Design review of an antibody Fv against WbnH

This site on WbnH, an O-antigen biosynthesis acetyltransferase from Gammaproteobacteria, mixes exposed leucines and isoleucines with charged and polar side chains across helices and strands. A binder has to cover the nonpolar surface while leaving the neighboring charges with water or a suitable partner.

Target sequence: MNKIEINPSLIKELLEKVDNEFQPRLSSKVNLTEYACKLNDKAVLFVELDKEILIGLCAVYMSDRIQLQAYLSMLAVDPEYRGKGFAKKLILDMESTVRDNGFKTIRLEVYKTNEGALSMYLKLNYIIIDSTENSIFLQKEF

Starting Fv: VH: QITLKESGPTLVKPTQTLTLTCTFSGFSEDPAYITISWIRQPPGKALEWLASIYVNNFAYYNPSLKSRLTVTKDTSKNQVVLTMTNMDPVDTATYYCARLEPNVFVYWGQGTLVTVSS VL: DIQMTQSPSSLSTSVGDRVTITCRASQDSGGDVAWYQQKPGKAPKLLIYDTDKLQSGVASRFSGSGSGTDFTFTISSLQPEDVATYFCQQFDGFIATFGQGTKLEIK

In silico complex, binder last:
């Protein structure tokens, strides 16, 4: 599997554009510079670029070789580029890679208030496997 | 053997609250992970989805009826309870519970006809 | 909400005939369609899921196809036991929407 690396500052810039859409804000939970570096170093990345601007990012951890379970850490699309199918494309590319590398499942967390994201994952045949006060946990099996 | 069965009153008066219970059994999965939906069908008309209840009592409701609906799940009894307030004659229908699998309703109860009239 | 419109609303034809029922979604949700059979006094029975996949235990004369907003259900050779009402269904996220049904009868 070929790991894609990009400039962490591009990841940080995209995260800053979407930060206010998280409840609580992503920046209130993590340092965005450190998080961008961690994603670039530890995750498998799927990207969409418009010239040199990062407009879409899907980051998945594929390190659990015992349970063969991938964890989707981040999906973000630049607000100015939404409604063009980039989020779906990034997820489908990620799923193909995860499946082709022998992983059995993908797991992720979405806040209950993010109905748009929940709707998208349900349409892609993710199932709800857990619910907490604030979050829904989703899984897809291959 | 997988079964779902609806139980509750078959006649309610306008303005009353309807309470229906779905009892499910025979699934090999942990009851906590059995997602149940409520669907109704007025005589001779289309099916209408009312609500789905997932793990840890996370429920999602038909937006047009949301203010009137409550669904809860008791995994220790394998039961899901639907409450629908302020019943009206237009709510006369057969009420079904069904097991929701990703994007389809695979197992259905036999349904119970609820008539709303004075 | 997505509206599912079925055509025709009723159909009368002969044993052995090919039957085609269509379902149109008011918007392309990107979702698949399911098809159900319902006999009088009975709950619906799932026949087709994911637009074109046959449910276990369902006869091979039933099939589905389509994409986008236009979906088709077919019975290749009508049998007497196929007299029923047929419904399409689609999810848009959490919300399920059913077509109004097609009543199928034998001449």
């Amino acid at each position: 599997m070929n790991k894609i690396e990009i400039n962490p500052s591009l990841i940080k810039e995209l995260l800053e554009k979407v930060d206010n859409e998280f409840q609580p804000r992503l920046s209130s939970k993590v340092n965005l510079t450190e998080y961008a570096c961690k994603l670039n170093d530890k995750a498998v990345l799927f990207v969409e670029l418009d010239k040199e601007i990062l407009i879409g990012l899907c980051a998945v951890y594929m390190s659990d070789r015992i349970q063969l379970q991938a964890y989707l850490s981040m999906l973000a699309v630049d607000p100015e580029y939404r409604g063009k199918g980039f989020a779906k494309k990034l997820i489908l590319d990620m799923e193909s890679t995860v499946r082709d590398n022998g992983f059995k499942t993908i797991r992720l967390e979405v806040y209950k208030t993010n109905e748009g994201a929940l709707s998208m994952y349900l349409k892609l045949n993710y199932i709800i496997i857990d619910s907490t006060e604030n979050s829904i946990f989703l899984q897809k099996e291959f | 053997q997988i079964t779902l069965k609806e139980s509750g009153p078959t006649l309610v008066k306008p303005t009353q609250t309807l309470t229906l219970t779905c009892t499910f059994s025979g699934f090999s999965e942990d009851p906590a992970y059995i997602t149940i939906s409520w669907i109704r069908q007025p005589p001779g008309k289309a099916l209408e989805w009312l609500a789905s209840i997932y793990v840890n009592n996370f429920a999602y409701y038909n937006p047009s009826l949301k203010s009137r609906l409550t669904v809860t799940k008791d995994t220790s009894k394998n039961q899901v309870v639907l409450t629908m307030t302020n019943m009206d004659p237009v709510d006369t229908a057969t009420y079904y519970c069904a097991r929701l699998e990703p994007n389809v309703f695979v197992y259905w109860g036999q349904g119970t006809l609820v008539t709303v009239s004075s | 909400d997505i509206q599912m419109t079925q055509s025709p609303s009723s159909l009368s034809t002969s044993v052995g005939d090919r039957v085609t029922i269509t379902c149109r979604a008011s918007q392309d949700s990107g979702g698949d369609v399911a098809w159900y059979q319902q006999k009088p006094g009975k709950a619906p029975k799932l026949l087709i899921y994911d637009t074109d996949k046959l449910q276990s235990g369902v006869a091979s004369r039933f099939s589905g196809s389509g994409s986008g907003t236009d979906f088709t259900f077919t019975i290749s050779s009508l049998q007497p036991e196929d007299v029923a009402t047929y419904f399409c269904q689609q999810f848009d996220g959490f919300i399920a929407t059913f077509g109004q049904g097609t009543k199928l009868e034998i001449k």

All structures and effects on binding here are computed predictions, not measurements. Numbering is sequential along each chain, without an antibody scheme. Each variant is compared with the reference, the best design so far, initially the starting Fv.

1. The mutation is phenylalanine in place of heavy-chain Tyr54, which rests against target Ile128. It makes for a worse predicted binder. No reliable pose emerges, but since only the hydroxyl is removed, that group seems to contribute something the ring cannot.

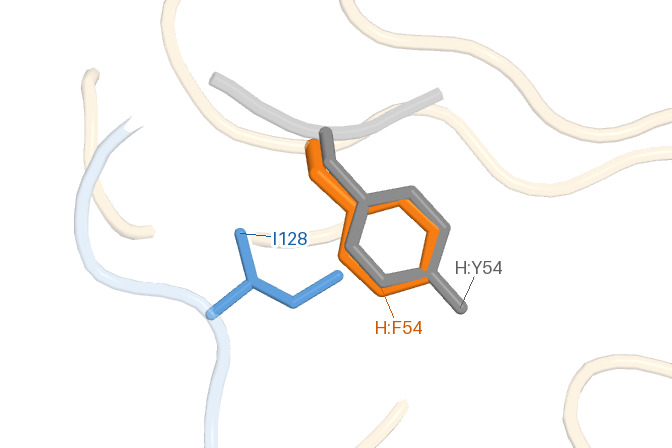
Heavy-chain Tyr54 (gray, the old side chain) and phenylalanine (orange, the new one) beside Ile128 (blue, the target). Only one of the repeated predictions is pictured each time, with dashes for its possible hydrogen bonds; the text follows the consensus of the predictions, so the two can differ.

2. Arginine goes in place of heavy-chain Tyr33, which only grazes target Ile129. Predicted binding is sharply down. The complex is too uncertain to show new contacts, and so slight an original contact does not explain the cost in this reference.

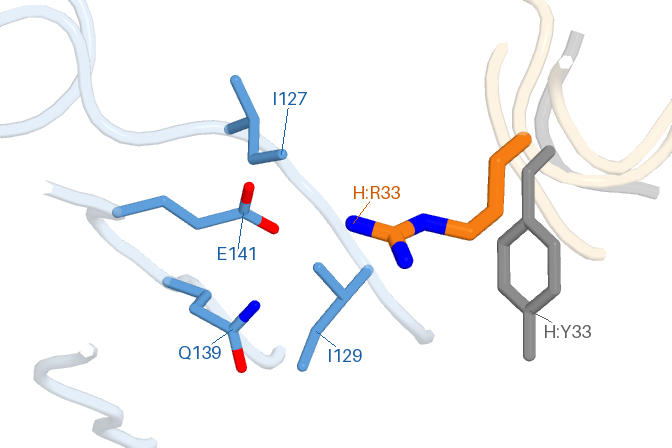
Arginine in place of heavy-chain Tyr33, with target Ile127, Ile129, Gln139 and Glu141.

3. This variant has methionine in place of heavy-chain Phe58, whose ring lies against target Lys112, Ile128 and Ile136. The mutation is a loss for modelled binding. Its pose is unresolved, but a flexible chain plausibly covers this patch less well than a flat, rigid ring.

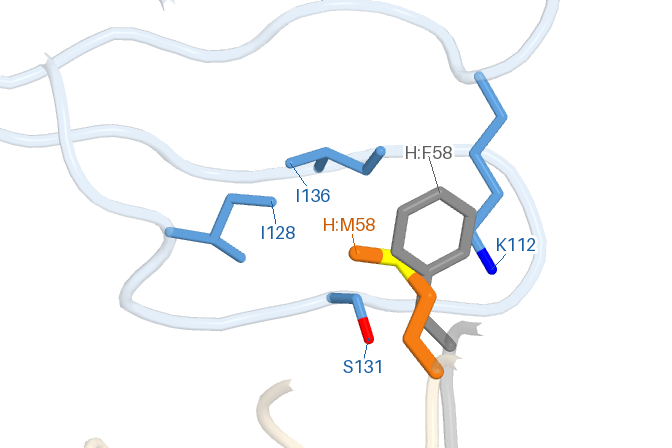
Methionine in place of heavy-chain Phe58, with target Lys112, Ile128, Ser131 and Ile136.

4. Glutamine stands in place of heavy-chain Pro102, which contacts target Ile127. This probably impairs binding severely. There is no dependable pose to inspect, though proline may hold CDR-H3 in a shape that glutamine cannot maintain.

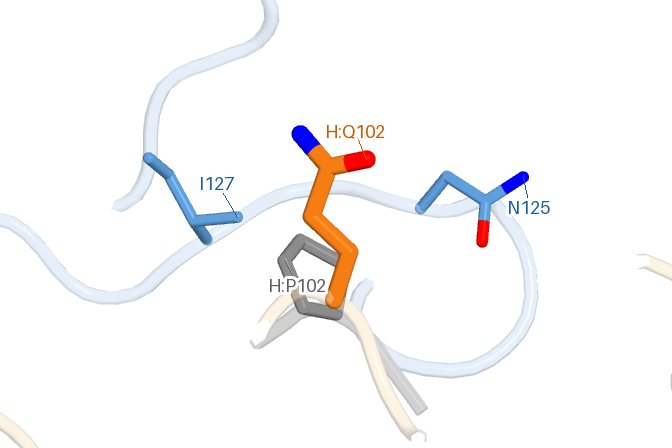
Glutamine in place of heavy-chain Pro102, with target Asn125 and Ile127.

5. Tyrosine goes in place of heavy-chain Glu101, which has no consistent contact with the target. Computed affinity turns out about unchanged, so the reference stays. The tyrosine meets target Ile127 and light-chain Phe91 meets target Leu122, but heavy-chain Pro102 comes away from that isoleucine. These changes may roughly cancel.

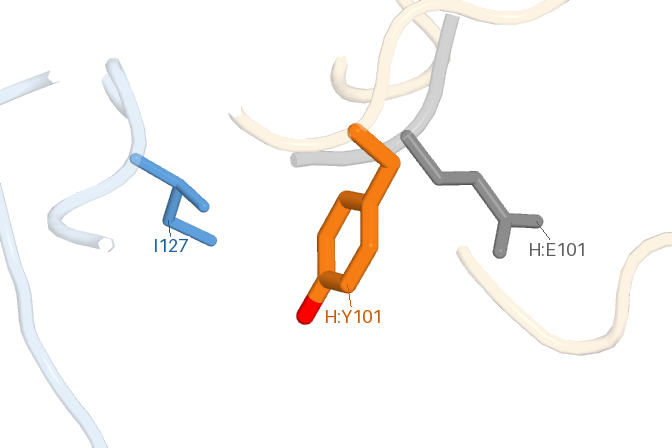
Tyrosine in place of heavy-chain Glu101, with target Ile127.

6. The mutation is phenylalanine in place of heavy-chain Tyr60, which hydrogen-bonds to target Glu115. It makes for a far worse predicted binder. The variant cannot be placed reliably, but losing the hydroxyl that donates to the carboxylate is the likely cause.

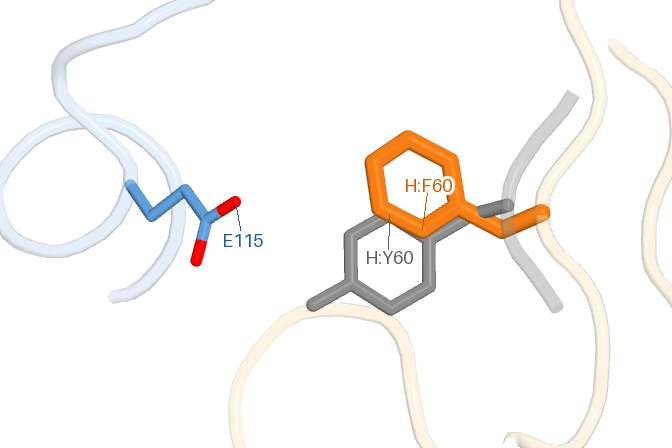
Phenylalanine in place of heavy-chain Tyr60, with target Glu115.

7. Arginine goes in place of heavy-chain Tyr54, the ring against target Ile128. Modelled binding is steeply down. New contacts cannot be assigned; a flexible, charged side chain is presumably a poor substitute for tyrosine beside this nonpolar residue.

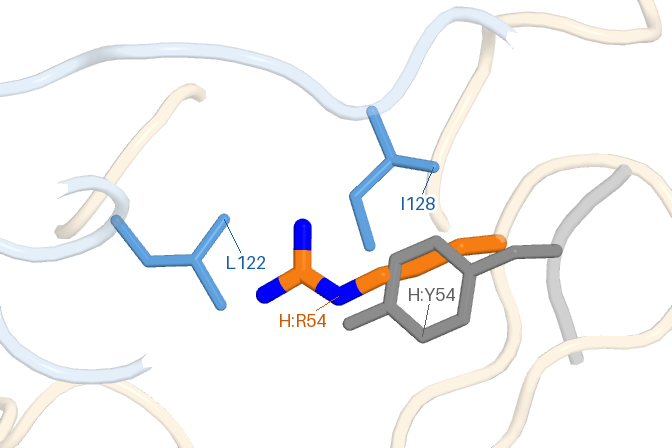
Arginine in place of heavy-chain Tyr54, with target Leu122 and Ile128.

8. This variant has proline in place of light-chain Asp32, which makes no lasting target contact. The mutation is a large gain for predicted binding, and the variant becomes the reference. The proline lies against target Lys123. Its ring probably suits the lysine's hydrocarbon stem, and it may also stiffen CDR-L1 or spare the cost of desolvating an unpaired carboxylate.

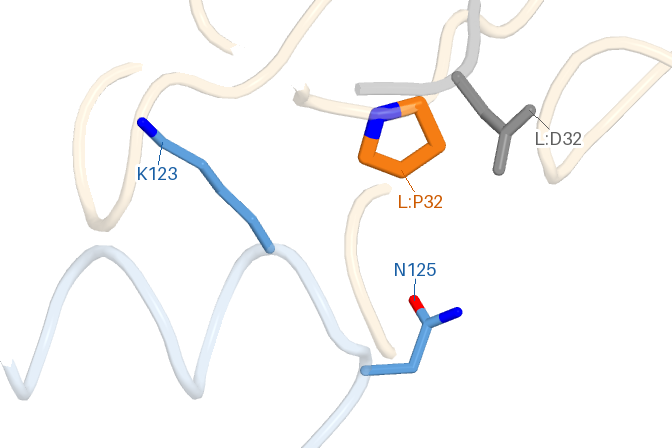
Proline in place of light-chain Asp32, with target Lys123 and Asn125.

9. Two light-chain mutations come together: glutamate in place of Ser29, whose backbone hydrogen-bonds to target Lys123, and leucine in place of Asp92, which forms a salt bridge with the same lysine. The pair probably impairs binding greatly, and no trustworthy pose results. Leucine cannot keep the salt bridge, which is a plausible cause, but the two effects cannot be separated.

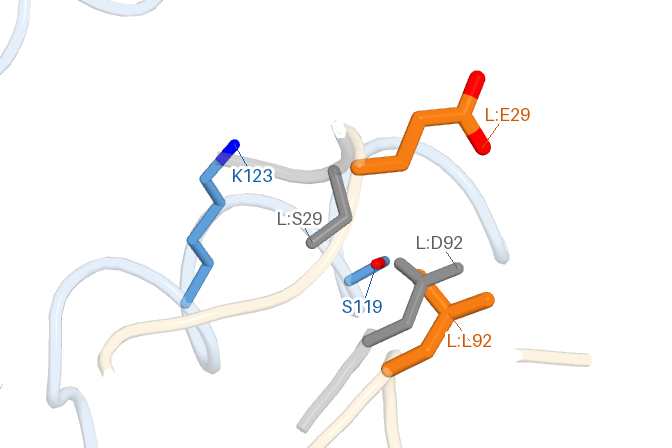
Glutamate in place of light-chain Ser29 and leucine in place of light-chain Asp92, with target Ser119 and Lys123.

10. Valine goes in place of heavy-chain Tyr54, which contacts target Ile128, and serine in place of light-chain Gly31, which just brushes target Lys123. Computed affinity turns out much lower, with the geometry uncertain. Valine may be too short to stand in for the ring, or serine may disturb CDR-L1; neither can be singled out.

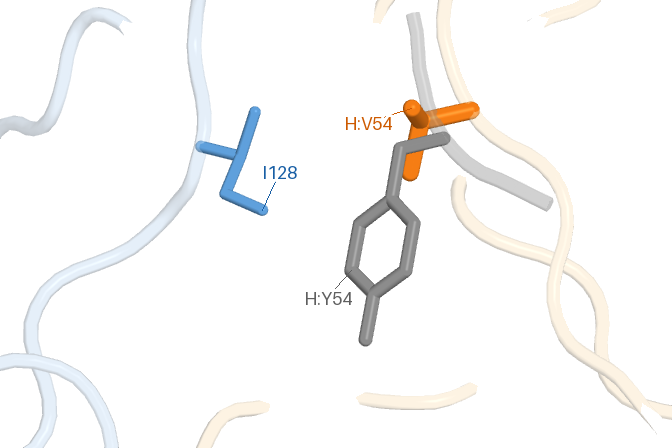
Valine in place of heavy-chain Tyr54, laid onto the reference pose, with target Ile128.

11. The mutation is tyrosine in place of light-chain Ser29, the backbone partner of target Lys123. It makes for a much worse predicted binder, with no settled pose. Because the original bond comes from the main chain, the bulky ring may act indirectly, by crowding or reshaping the loop.

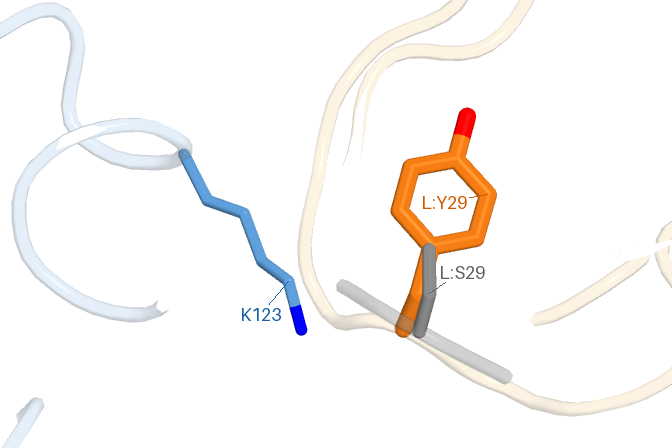
Tyrosine in place of light-chain Ser29, laid onto the reference pose, with target Lys123.

12. Tyrosine again goes in place of heavy-chain Glu101, which still lacks a regular target partner, now in a reference carrying light-chain Pro32. Predicted binding is up, and this variant becomes the reference. As before, the tyrosine covers target Ile127 and light-chain Phe91 reaches target Leu122. Meanwhile heavy-chain Pro102 leaves target Ile127, heavy-chain Asn103 loses its hydrogen bond to the target Leu122 backbone, and light-chain Phe94 leaves target Ile128. The contrast with variant 5 suggests that the benefit depends on light-chain Pro32, though the contacts do not show why.

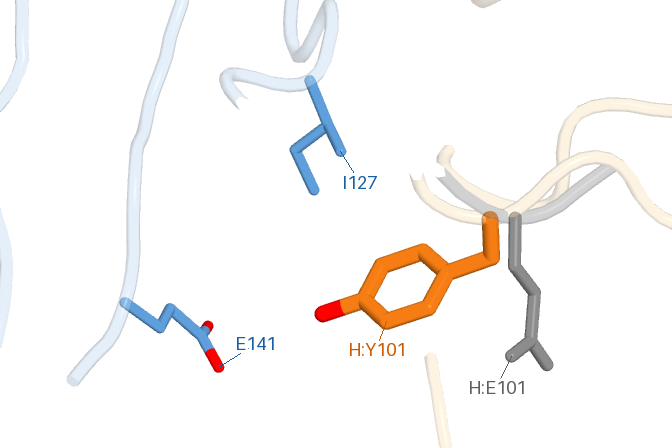
Tyrosine in place of heavy-chain Glu101, with target Ile127 and Glu141.

13. Lysine stands in place of heavy-chain Tyr54, still the neighbor of target Ile128. The mutation is a large loss for modelled binding, and leaves the pose undetermined. As with arginine, a charged chain seems ill suited to the surface that the tyrosine covers.

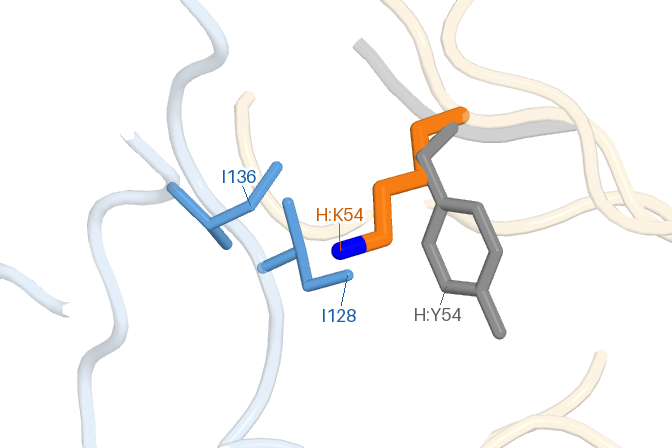
Lysine in place of heavy-chain Tyr54, laid onto the reference pose, with target Ile128 and Ile136.

14. Arginine goes in place of heavy-chain Tyr33, which now rests on target Ile129, and asparagine in place of light-chain Phe91, which lies against target Leu122 and Lys123. Together they probably improve binding, and both are kept. The arginine retains the Ile129 contact but sits near the like charge of target Arg107, while the asparagine only skims target Lys123. Hydrogen bonds appear from heavy-chain Tyr101 to target Glu141, from heavy-chain Asn103 to the target Leu122 backbone, and from the light-chain Gly93 backbone to target Ser119. A shift in fit may allow these bonds and outweigh the repulsion. Arginine alone fares badly in variant 2, but the reference differs there, so neither mutation can take the credit.

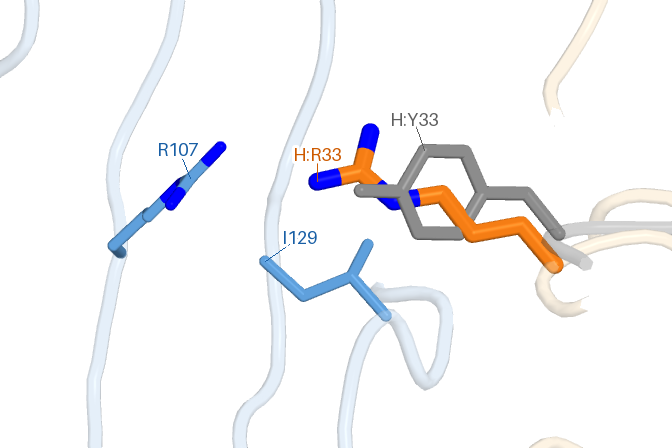
Arginine in place of heavy-chain Tyr33, with target Arg107 and Ile129.

Variant 14 is the best overall, carrying heavy-chain Arg33 and Tyr101 with light-chain Pro32 and Asn91. It is predicted to bind far better than the starting Fv, and its interface is modelled with confidence.

Final Fv: VH: QITLKESGPTLVKPTQTLTLTCTFSGFSEDPARITISWIRQPPGKALEWLASIYVNNFAYYNPSLKSRLTVTKDTSKNQVVLTMTNMDPVDTATYYCARLYPNVFVYWGQGTLVTVSS VL: DIQMTQSPSSLSTSVGDRVTITCRASQDSGGPVAWYQQKPGKAPKLLIYDTDKLQSGVASRFSGSGSGTDFTFTISSLQPEDVATYFCQQNDGFIATFGQGTKLEIK

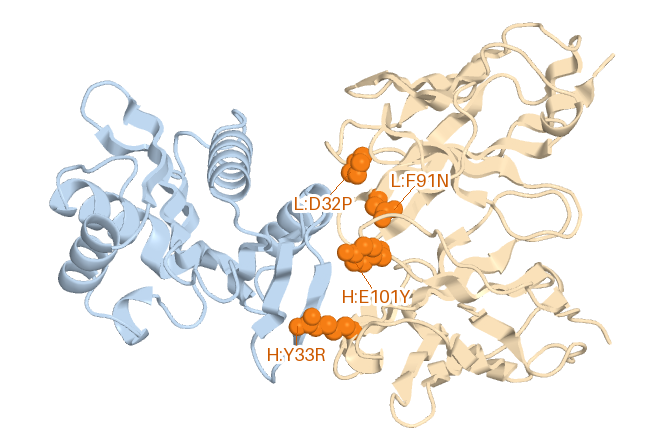
The final complex, with the target pale blue, the binder pale orange and side chains that differ from the start as orange spheres.

The predictions favor aromatic rings over the target's nonpolar residues: heavy-chain Tyr54 on Ile128, heavy-chain Phe58 on Ile128 and Ile136, and heavy-chain Tyr101 on Ile127, the last helping only alongside light-chain Pro32. Around target Lys123, they favor that proline for packing, light-chain Ser29 for a backbone hydrogen bond and probably light-chain Asp92 for a salt bridge. Other modelled contacts are untested by mutation, including light-chain Phe94 on target Leu118, Leu122 and Ile128, and hydrogen bonds from heavy-chain Asn56 to target Asp130 and Ser131 and from heavy-chain Asn103 to target Leu122 and Asn125.

The predictions disfavor removing the hydroxyl from heavy-chain Tyr54 or Tyr60, although the latter's bond to target Glu115 is not among the final contacts. They also argue against positive charge at heavy-chain position 54, flexible replacements for heavy-chain Phe58 or Pro102, and a bulky ring at light-chain position 29. Heavy-chain Arg33 and light-chain Asn91 are best carried as a pair, together with heavy-chain Tyr101 and light-chain Pro32, the only setting in which the predictions support them.